One acidic residue stands out on the face of the target studied here: a glutamate with small, greasy residues for neighbours, offering a negative charge where most of the surface offers only hydrophobic contact. The target was ThiS, a sulfur carrier protein from Pseudomonadota, and its sequence may be one domain of a longer protein. The binder was a nanobody, a single antibody domain that reaches its target through loops. Both chains are numbered sequentially from their first residue.

Target sequence: MSETLHVQLNGETRRLEPGATITALLEAERLAERRVAVEVNGEIVPRGRHAEHALRDGDKIEIVHALGGG

Starting nanobody sequence: QVQLQESGGGSVQPGGSLTLSCAASGYTSSIVAMGWFRQAPGKENEGVAAILIRYDMITYADSVKGRFTISRDNAKDTVYLRMNSLKPEDTAIYYCASMTRPGIGEGAYDYWGQGTQVTVSS

Co-folded model of the target and the binder:
Amino acid sequence: MSETLHVQLNGETRRLEPGATITALLEAERLAERRVAVEVNGEIVPRGRHAEHALRDGDKIEIVHALGGG
Amino acid sequence: QVQLQESGGGSVQPGGSLTLSCAASGYTSSIVAMGWFRQAPGKENEGVAAILIRYDMITYADSVKGRFTISRDNAKDTVYLRMNSLKPEDTAIYYCASMTRPGIGEGAYDYWGQGTQVTVSS
Repeated sequence: MSETLHVQLNGETRRLEPGATITALLEAERLAERRVAVEVNGEIVPRGRHAEHALRDGDKIEIVHALGGG
Repeated sequence: QVQLQESGGGSVQPGGSLTLSCAASGYTSSIVAMGWFRQAPGKENEGVAAILIRYDMITYADSVKGRFTISRDNAKDTVYLRMNSLKPEDTAIYYCASMTRPGIGEGAYDYWGQGTQVTVSS
């Protein structure tokens, strides 16, 4: 009864725990304290909604971090 | 296909100011972000400032916050980097870059200018 999610993150497959949010994904990618932009399925999700946005199996996620590093 | 042309580099004493310009041409409607990167001799490339045009966001490296300002002229597809209170540590080749597909960091920038030298010395 595993409900592991399979998503596309910047074109690469990732496995996520059920109930994972955008915030949880950012933490796993070590981007939690960075200024990033996030799109899910072509729509921008504002920073204020990252913590409440639950990801779904098959989501296409783009994370944009302008400067990188650090 | 995007072409980028930097200008405005030069030599200045510590505490001085310079403004860099980057004019974009070609398929500029595809640009989602434009930014400035710099490389000092013997150091890794460093992101300085960027405008995430599609996302209406501006980001600065901690080392330049409060001293550098990035801005954009939509009518000319041009971004500027106003550099104030310059320090010897700011000496580097400054590169303009554009990102036409969403991505993370320097590696996501697919078009780059040839660079312009900024030298800050006594």

The glutamate is the target's Glu39. In the starting design the binder's Arg54 formed a salt bridge with it, and the binder's Tyr55 both hydrogen-bonded to it and lay against the target's Ala37, Ile44 and Val64. These two residues belong to the second binding loop, CDR2, which also placed Ala50, Leu52, Met57, Ile58 and Thr59 against the target. The third loop, CDR3, ran beside the target's His65, where the backbones of the binder's Gly103 and Gly105 each hydrogen-bonded to the backbone of that histidine. Around them, Met99, Pro102, Ile104 and Tyr109 filled in the contact. Structures and outcomes alike were computed: every change in binding described below is a prediction, and none was measured.

The first candidate carried two replacements in CDR3, P102I/I104N. In the parent sequence, Pro102 rested on the target's Glu62 and Val64, while Ile104 covered Ile63 and His65. Swapped into the parent sequence, the P102I/I104N change was predicted to impair binding to the target, so the parent was kept. Neither new side chain could be placed with confidence. Asparagine is polar where isoleucine was greasy, which may have cost hydrophobic contact, but the two replacements were not separated.

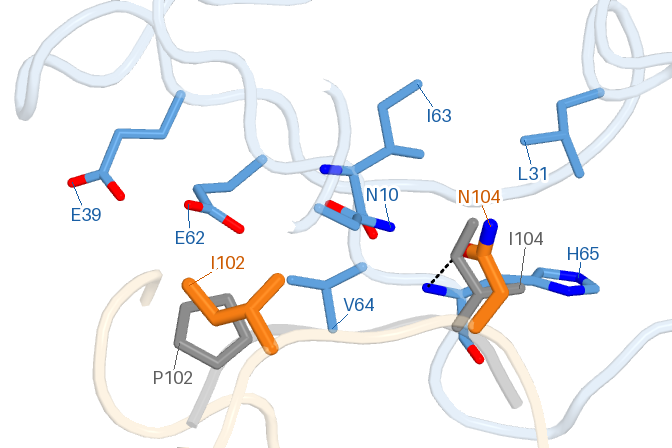
P102I and I104N near the target's Asn10, Leu31, Glu39, Glu62, Ile63, Val64 and His65, with the old side chains in gray, the new ones in orange and the target's residues in blue. Throughout, dashed lines are the polar contacts of just the one model drawn; the description keeps to bonds found in a majority of the models.

The next candidate joined the two loops, with Y55A in CDR2 and Y109F in CDR3. Tyr55 made the contacts with Glu39 and its neighbours described above; Tyr109 lay on the target's Ala66 and hydrogen-bonded to its backbone. Of the two, the parent sequence and the Y55A/Y109F variant, the better predicted binder was the variant, by a large margin, and it became the new parent. Ala55 kept only light contact with Ala37 and Ile44, and Phe109 stayed on Ala66 without the hydrogen bond. Elsewhere, the binder's Leu52 now reached Ala37 and Arg54 lay closer along Glu39, while Met57 let go of Ala37. One possible reading is that the smaller Ala55 left room for these neighbours, but the gain cannot be assigned to either replacement.

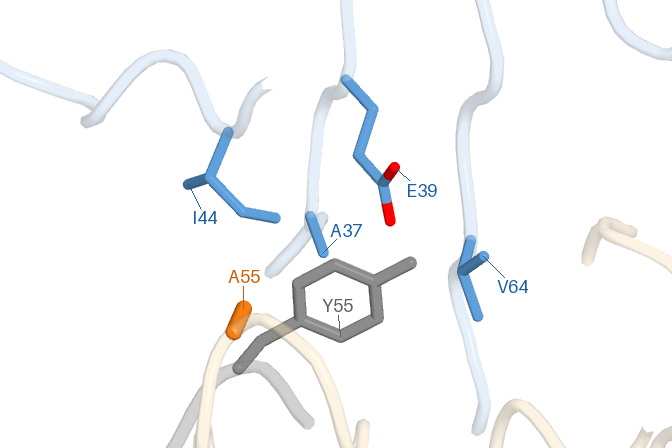
Y55A beside the target's Ala37, Glu39, Ile44 and Val64.

F109W then tested a larger aromatic ring at the same CDR3 position, where Phe109 sat against the target's Ala66. F109W appeared, in the prediction, to impair binding to the target severely, and the parent sequence stayed. Trp109 made only slight contact with Ala66, and the binder's Gly105 lost its backbone hydrogen bond with His65. The bulk of tryptophan was probably too much for this spot.

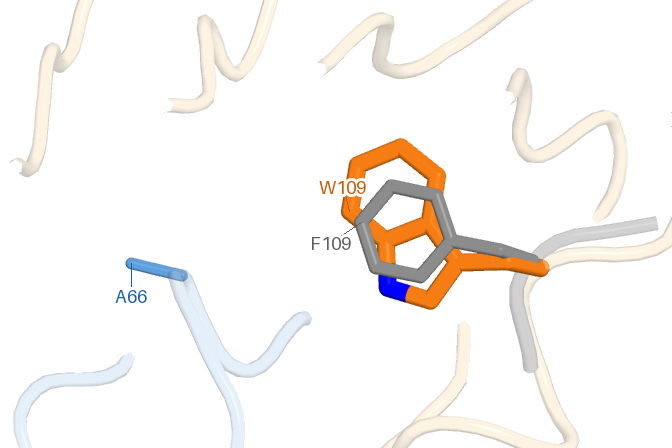
F109W beside the target's Ala66.

G105S added a small polar side chain to a CDR3 glycine whose backbone hydrogen-bonded to the backbone of the target's His65. Swapped into the parent sequence, the G105S change was predicted to impair binding to the target by a wide margin, and it was not carried forward. Ser105 held no lasting contact with the target. Glycine has no side chain to accommodate, so even serine's small one may have disturbed the close backbone pairing.

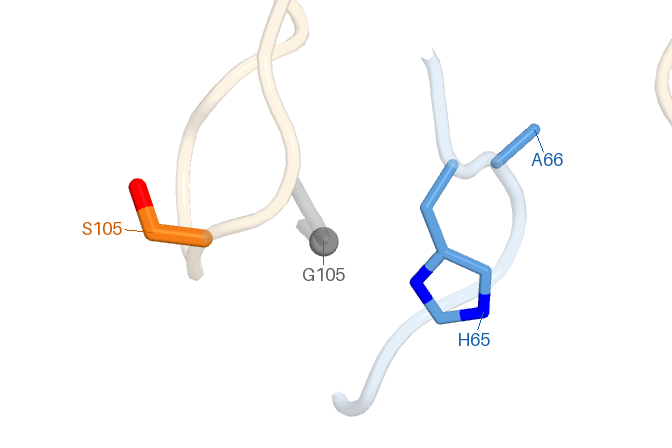
G105S beside the target's His65 and Ala66.

One position further along CDR3, E106L exchanged a charged side chain for a greasy one. Glu106 had only grazed the target's Ala66. Of the two, the parent sequence and the E106L variant, the better predicted binder was the parent, by far, and it remained in place. Leu106 also did no more than graze Ala66. The contacts therefore do not explain the size of the predicted loss.

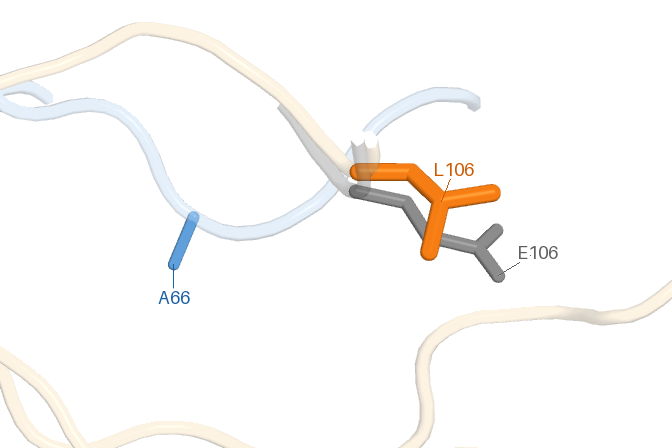
E106L beside the target's Ala66.

G103Y placed a large aromatic side chain on the other CDR3 glycine whose backbone paired with that of the target's His65. G103Y was predicted to impair binding to the target heavily, and the parent sequence was retained. The model gave no trustworthy position for Tyr103. A likely reason is size: a bulky ring had to fit where there had been no side chain at all.

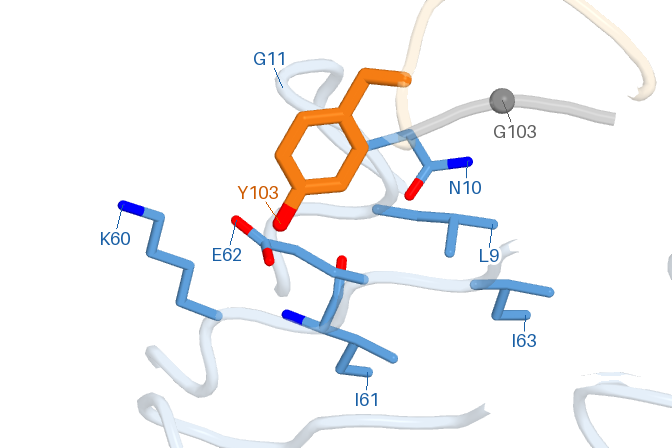
G103Y, laid onto the earlier design's pose, near the target's Leu9, Asn10, Gly11, Lys60, Ile61, Glu62 and Ile63.

G105R returned to the second glycine, again replacing a residue whose backbone hydrogen-bonded to that of His65, this time with a long, positively charged side chain. Swapped into the parent sequence, the G105R change was predicted to impair binding to the target strongly, and it was set aside. Arg105 had no reliable modelled position. As with serine here, the added side chain itself may have been the difficulty.

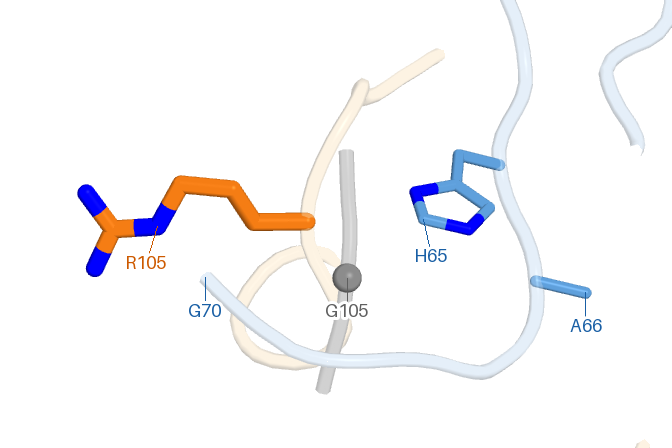
G105R near the target's His65, Ala66 and Gly70.

L52I exchanged one greasy CDR2 residue for another of the same size but different shape. Leu52 lay against the target's Ala37 and Val64. Of the two, the parent sequence and the L52I variant, the better predicted binder was the variant, and it became the new parent. Ile52 kept both contacts and added Ala66. The branched side chain probably matched this small hydrophobic patch more closely.

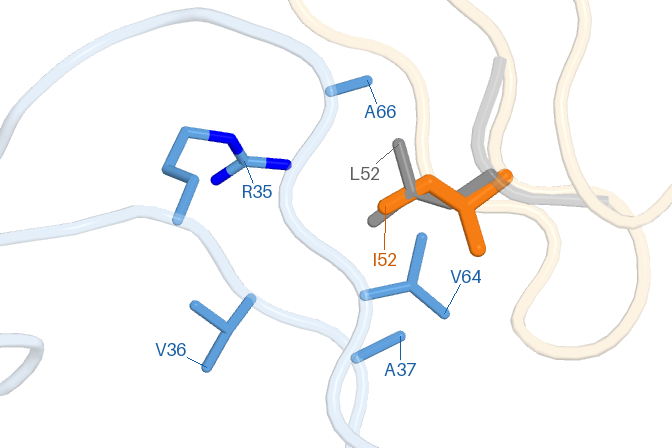
L52I near the target's Arg35, Val36, Ala37, Val64 and Ala66.

G103T put a modest, branched side chain on the first CDR3 glycine, whose backbone still paired with that of His65. G103T appeared, in the prediction, to impair binding to the target greatly, and the parent sequence was kept. Thr103 could not be placed with confidence. Threonine is far smaller than the tyrosine tried here before, which suggests that the position had little room for any side chain.

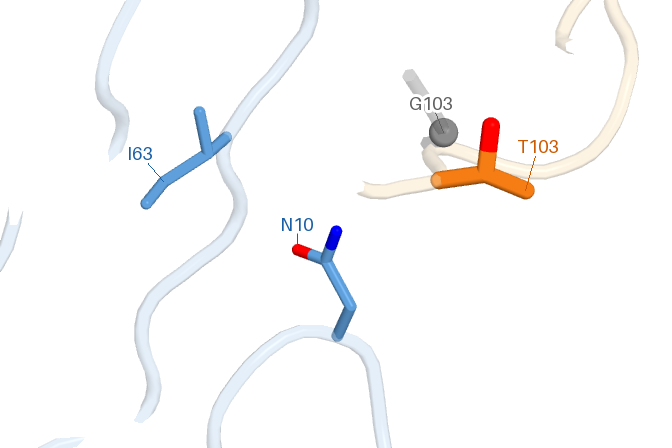
G103T beside the target's Asn10 and Ile63.

T59Y/G105S paired a new CDR2 replacement with a serine already tried in CDR3. Thr59 hydrogen-bonded to the target's Arg35 and lay against Arg35 and Leu67; Gly105 made its backbone bond with His65. Swapped into the parent sequence, the T59Y/G105S change was predicted to impair binding to the target by a wide margin, and neither replacement was retained. Tyr59 actually touched more of the target, covering Arg35, His65, Ala66 and Leu67 and hydrogen-bonding to the backbone of Arg35, while the binder's Phe37 reached Leu67. Ser105, however, only skimmed His65. Since G105S had been predicted to do great harm alone, it may account for much of the loss, and the effect of T59Y remains unknown.

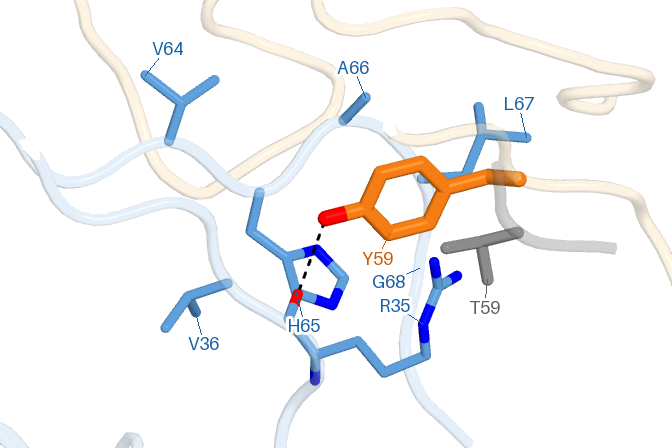
T59Y near the target's Arg35, Val36, Val64, His65, Ala66, Leu67 and Gly68.

T59W changed the same CDR2 position by itself, again replacing a threonine that hydrogen-bonded to Arg35 and rested on Arg35 and Leu67. Of the two, the parent sequence and the T59W variant, the better predicted binder was the parent, by far, and it was kept. Trp59 covered Leu67 and Gly68 but abandoned Arg35. Losing that polar contact, in exchange for a large and mostly greasy ring, is a plausible reason.

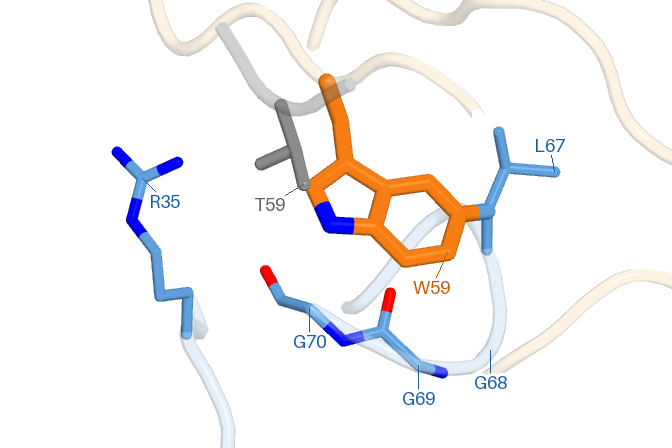
T59W near the target's Arg35, Leu67, Gly68, Gly69 and Gly70.

T59K/I104N combined a positive charge in CDR2 with a polar residue in CDR3. Thr59 had its usual contacts with Arg35 and Leu67, and Ile104 covered the target's Leu31, Ile63 and His65. T59K/I104N was predicted to impair binding to the target severely, and the parent sequence remained. Neither new side chain had a dependable position. Lysine and the target's Arg35 carry like charges, which may have contributed, but the pair cannot be untangled.

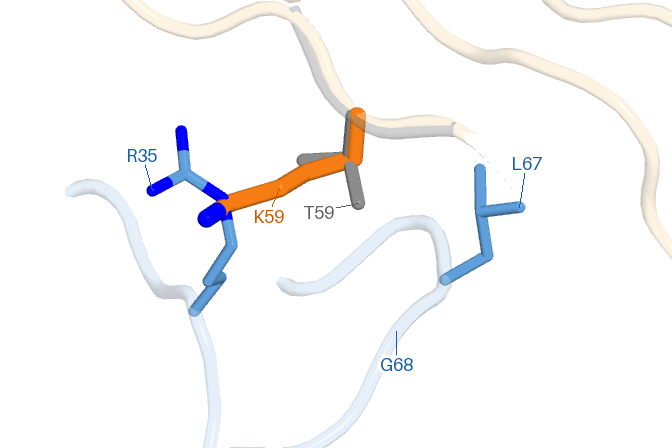
T59K, laid onto the earlier design's pose, near the target's Arg35, Leu67 and Gly68.

G105R was then repeated, now in a parent that carried Ile52. Gly105 was still bound through its backbone to that of His65. Swapped into the parent sequence, the G105R change was predicted to impair binding to the target strongly, as it had before, and it was again left out. Arg105 found no stable contact, and the binder's Ile104 drew away from His65. The improved CDR2 had apparently not made this glycine any more tolerant of a side chain.

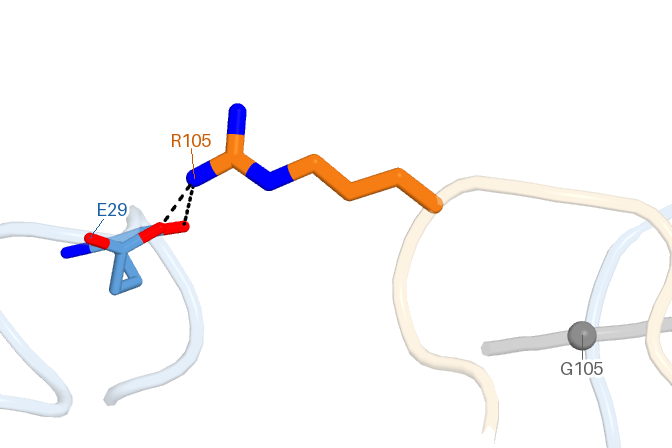
G105R, with the old binder laid onto the new pose, near the target's Glu29.

A50L enlarged a small CDR2 residue that lay against the target's Leu67. Of the two, the parent sequence and the A50L variant, the better predicted binder was the parent, by a large margin, and it was retained. Leu50 still covered Leu67 and gained Ala66 as well. On contacts alone this should have looked harmless, so the listed interactions leave the loss unexplained.

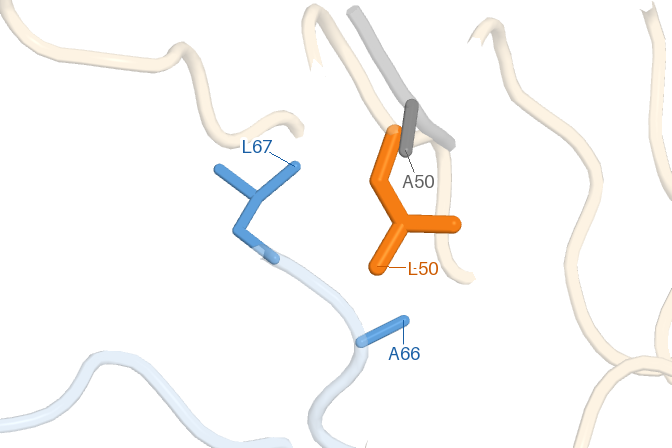
A50L beside the target's Ala66 and Leu67.

P102G removed the side chain of a CDR3 proline that rested on the target's Glu62. P102G appeared, in the prediction, to impair binding to the target greatly, and the parent sequence was kept. Gly102 had no confidently modelled position. Glycine offers no side chain to cover the surface and is more flexible than proline, and either property could have hurt.

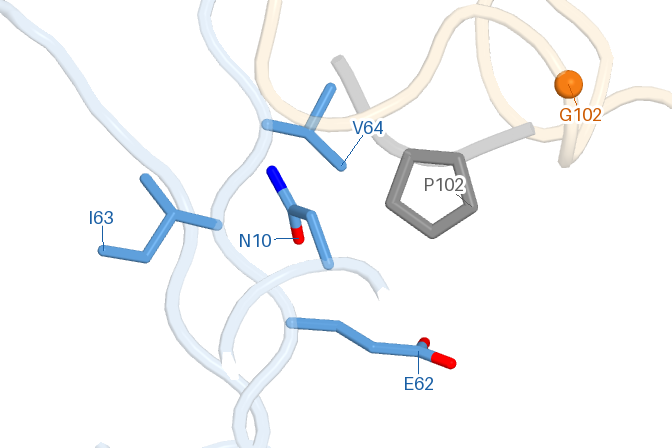
P102G, laid onto the earlier design's pose, near the target's Asn10, Glu62, Ile63 and Val64.

I104Y replaced a greasy CDR3 residue with an aromatic one that also carries a hydroxyl group. Ile104 covered the target's Leu31, Ile63 and His65. Swapped into the parent sequence, the I104Y change was predicted to boost binding to the target, and it was carried forward. Tyr104 held on to all three contacts and added a hydrogen bond to the target's Glu29, though Arg54 lay less closely along Glu39. Tyrosine probably suited the site because it could serve greasy and polar neighbours at once.

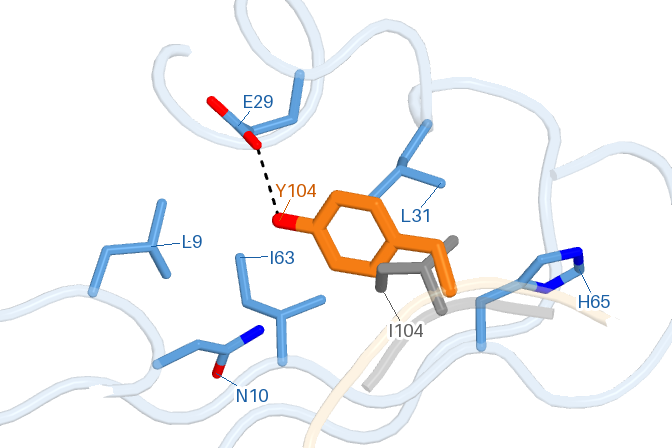
I104Y near the target's Leu9, Asn10, Glu29, Leu31, Ile63 and His65.

G105N tried a mid-sized polar side chain on the glycine whose backbone bonded to that of His65. Of the two, the parent sequence and the G105N variant, the better predicted binder was the parent, by far, and it stayed. Asn105 made no lasting contact. There were gains elsewhere: Phe37 reached Leu67, Arg54 moved back along Glu39, and the backbone of Pro102 hydrogen-bonded to the target's Asn10. Thr59, though, no longer lay against Arg35. The gains evidently did not compensate, perhaps because the backbone pairing at 105 was lost.

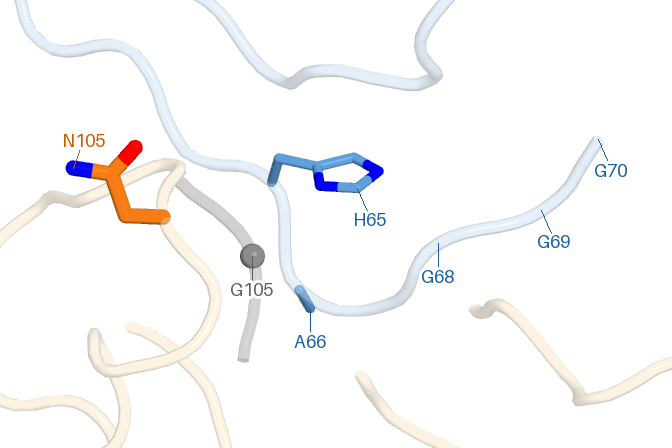
G105N near the target's His65, Ala66, Gly68, Gly69 and Gly70.

M99R/Y104H altered both ends of the CDR3 contact. Met99 lay on the target's Val64, and Tyr104 hydrogen-bonded to Glu29 while covering Leu31, Ile63 and His65. M99R/Y104H was predicted to impair binding to the target severely, and the parent sequence was kept. Arg99 gained a salt bridge with Glu62 and hydrogen bonds to Asn10 and the backbone of Ile63, yet His104 kept only a backbone-to-backbone bond with Asn10. The whole binder shifted, and Arg54 lost its salt bridge with Glu39 as Arg101 formed one instead. New charged contacts seem to have come at the expense of the older arrangement, with neither replacement separately to blame.

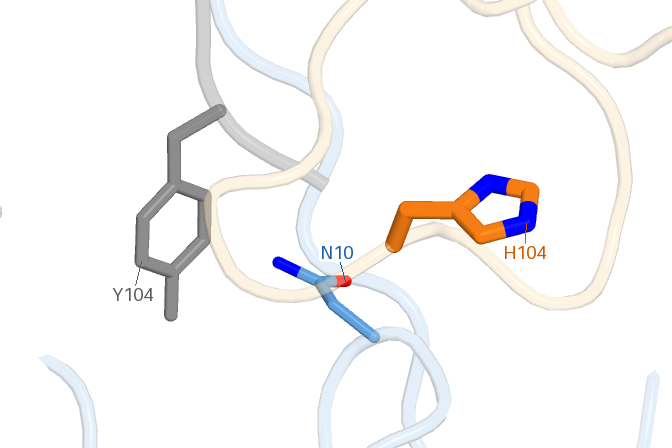
Y104H, with the old binder laid onto the new pose, beside the target's Asn10.

R54H/F109L changed one residue in each loop. Arg54 formed the salt bridge with Glu39 and hydrogen-bonded to the backbone of the target's Gly42; Phe109 lay on Ala66. Swapped into the parent sequence, the R54H/F109L change was predicted to impair binding to the target by a wide margin, and it was not adopted. Neither His54 nor Leu109 had a reliable modelled position. Histidine is a weaker carrier of positive charge than arginine, which may have mattered opposite Glu39, but the share of each replacement is unknown.

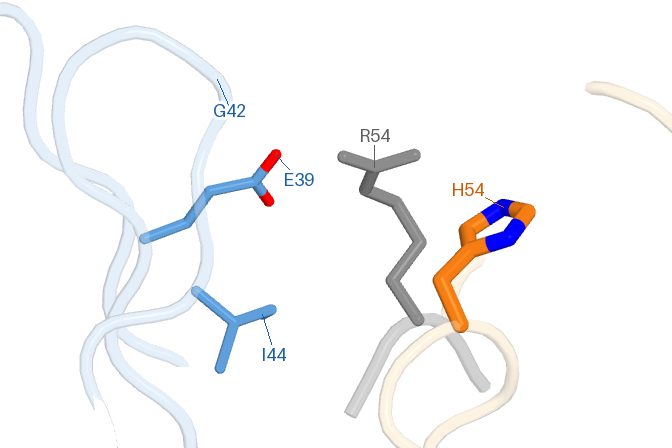
R54H, laid onto the earlier design's pose, near the target's Glu39, Gly42 and Ile44.

The best design overall was therefore the parent that emerged from I104Y. It differed from the starting nanobody by L52I, Y55A, I104Y and Y109F, and was predicted to bind far better.

Best nanobody sequence: QVQLQESGGGSVQPGGSLTLSCAASGYTSSIVAMGWFRQAPGKENEGVAAIIIRADMITYADSVKGRFTISRDNAKDTVYLRMNSLKPEDTAIYYCASMTRPGYGEGAFDYWGQGTQVTVSS

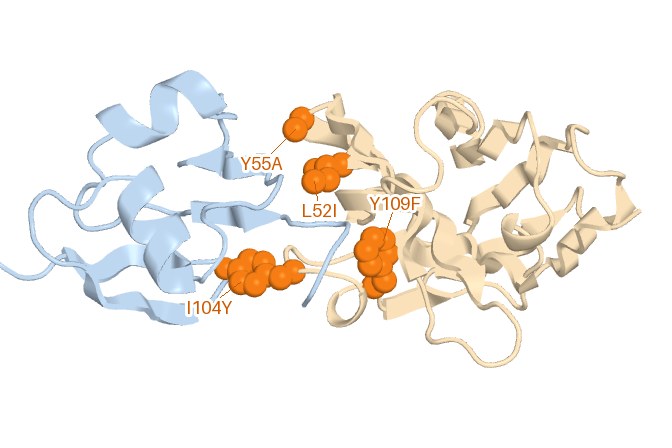
The whole complex, with the target in pale blue, the binder in pale orange and the side chains that differ from the starting design as orange spheres.

Taken together, the predictions favored a binder that met this face of ThiS with two cooperating loops. In CDR3, they favored glycine at 103 and 105, where the backbones paired with that of the target's His65; every side chain tried at either position was predicted to do great harm. Position 104 favored tyrosine, which covered Leu31, Ile63 and His65 and reached Glu29, while the polar asparagine and histidine appeared only in losing pairs. Proline was favored at 102, since glycine alone was much worse. Against Ala66, position 109 seemed to want an aromatic ring no larger than phenylalanine: tryptophan fared badly alone, and leucine only in a pair.

In CDR2, the predictions favored isoleucine at 52 for the patch formed by Ala37, Val64 and Ala66, a small alanine at 50, and threonine at 59, where its hydrogen bond to Arg35 accompanied contact with Leu67. Arginine at 54 answered the charge of Glu39, though its only replacement was tested in company. Alanine at 55 arrived together with Phe109, so its own value is unproven, as is the case for keeping Met99. Glu106 is best left alone, for reasons the contacts do not show. Above all, the predictions advised against adding bulk beside His65, and against judging a replacement by the number of contacts it gains: several candidates touched more of the target and were still predicted to bind far worse.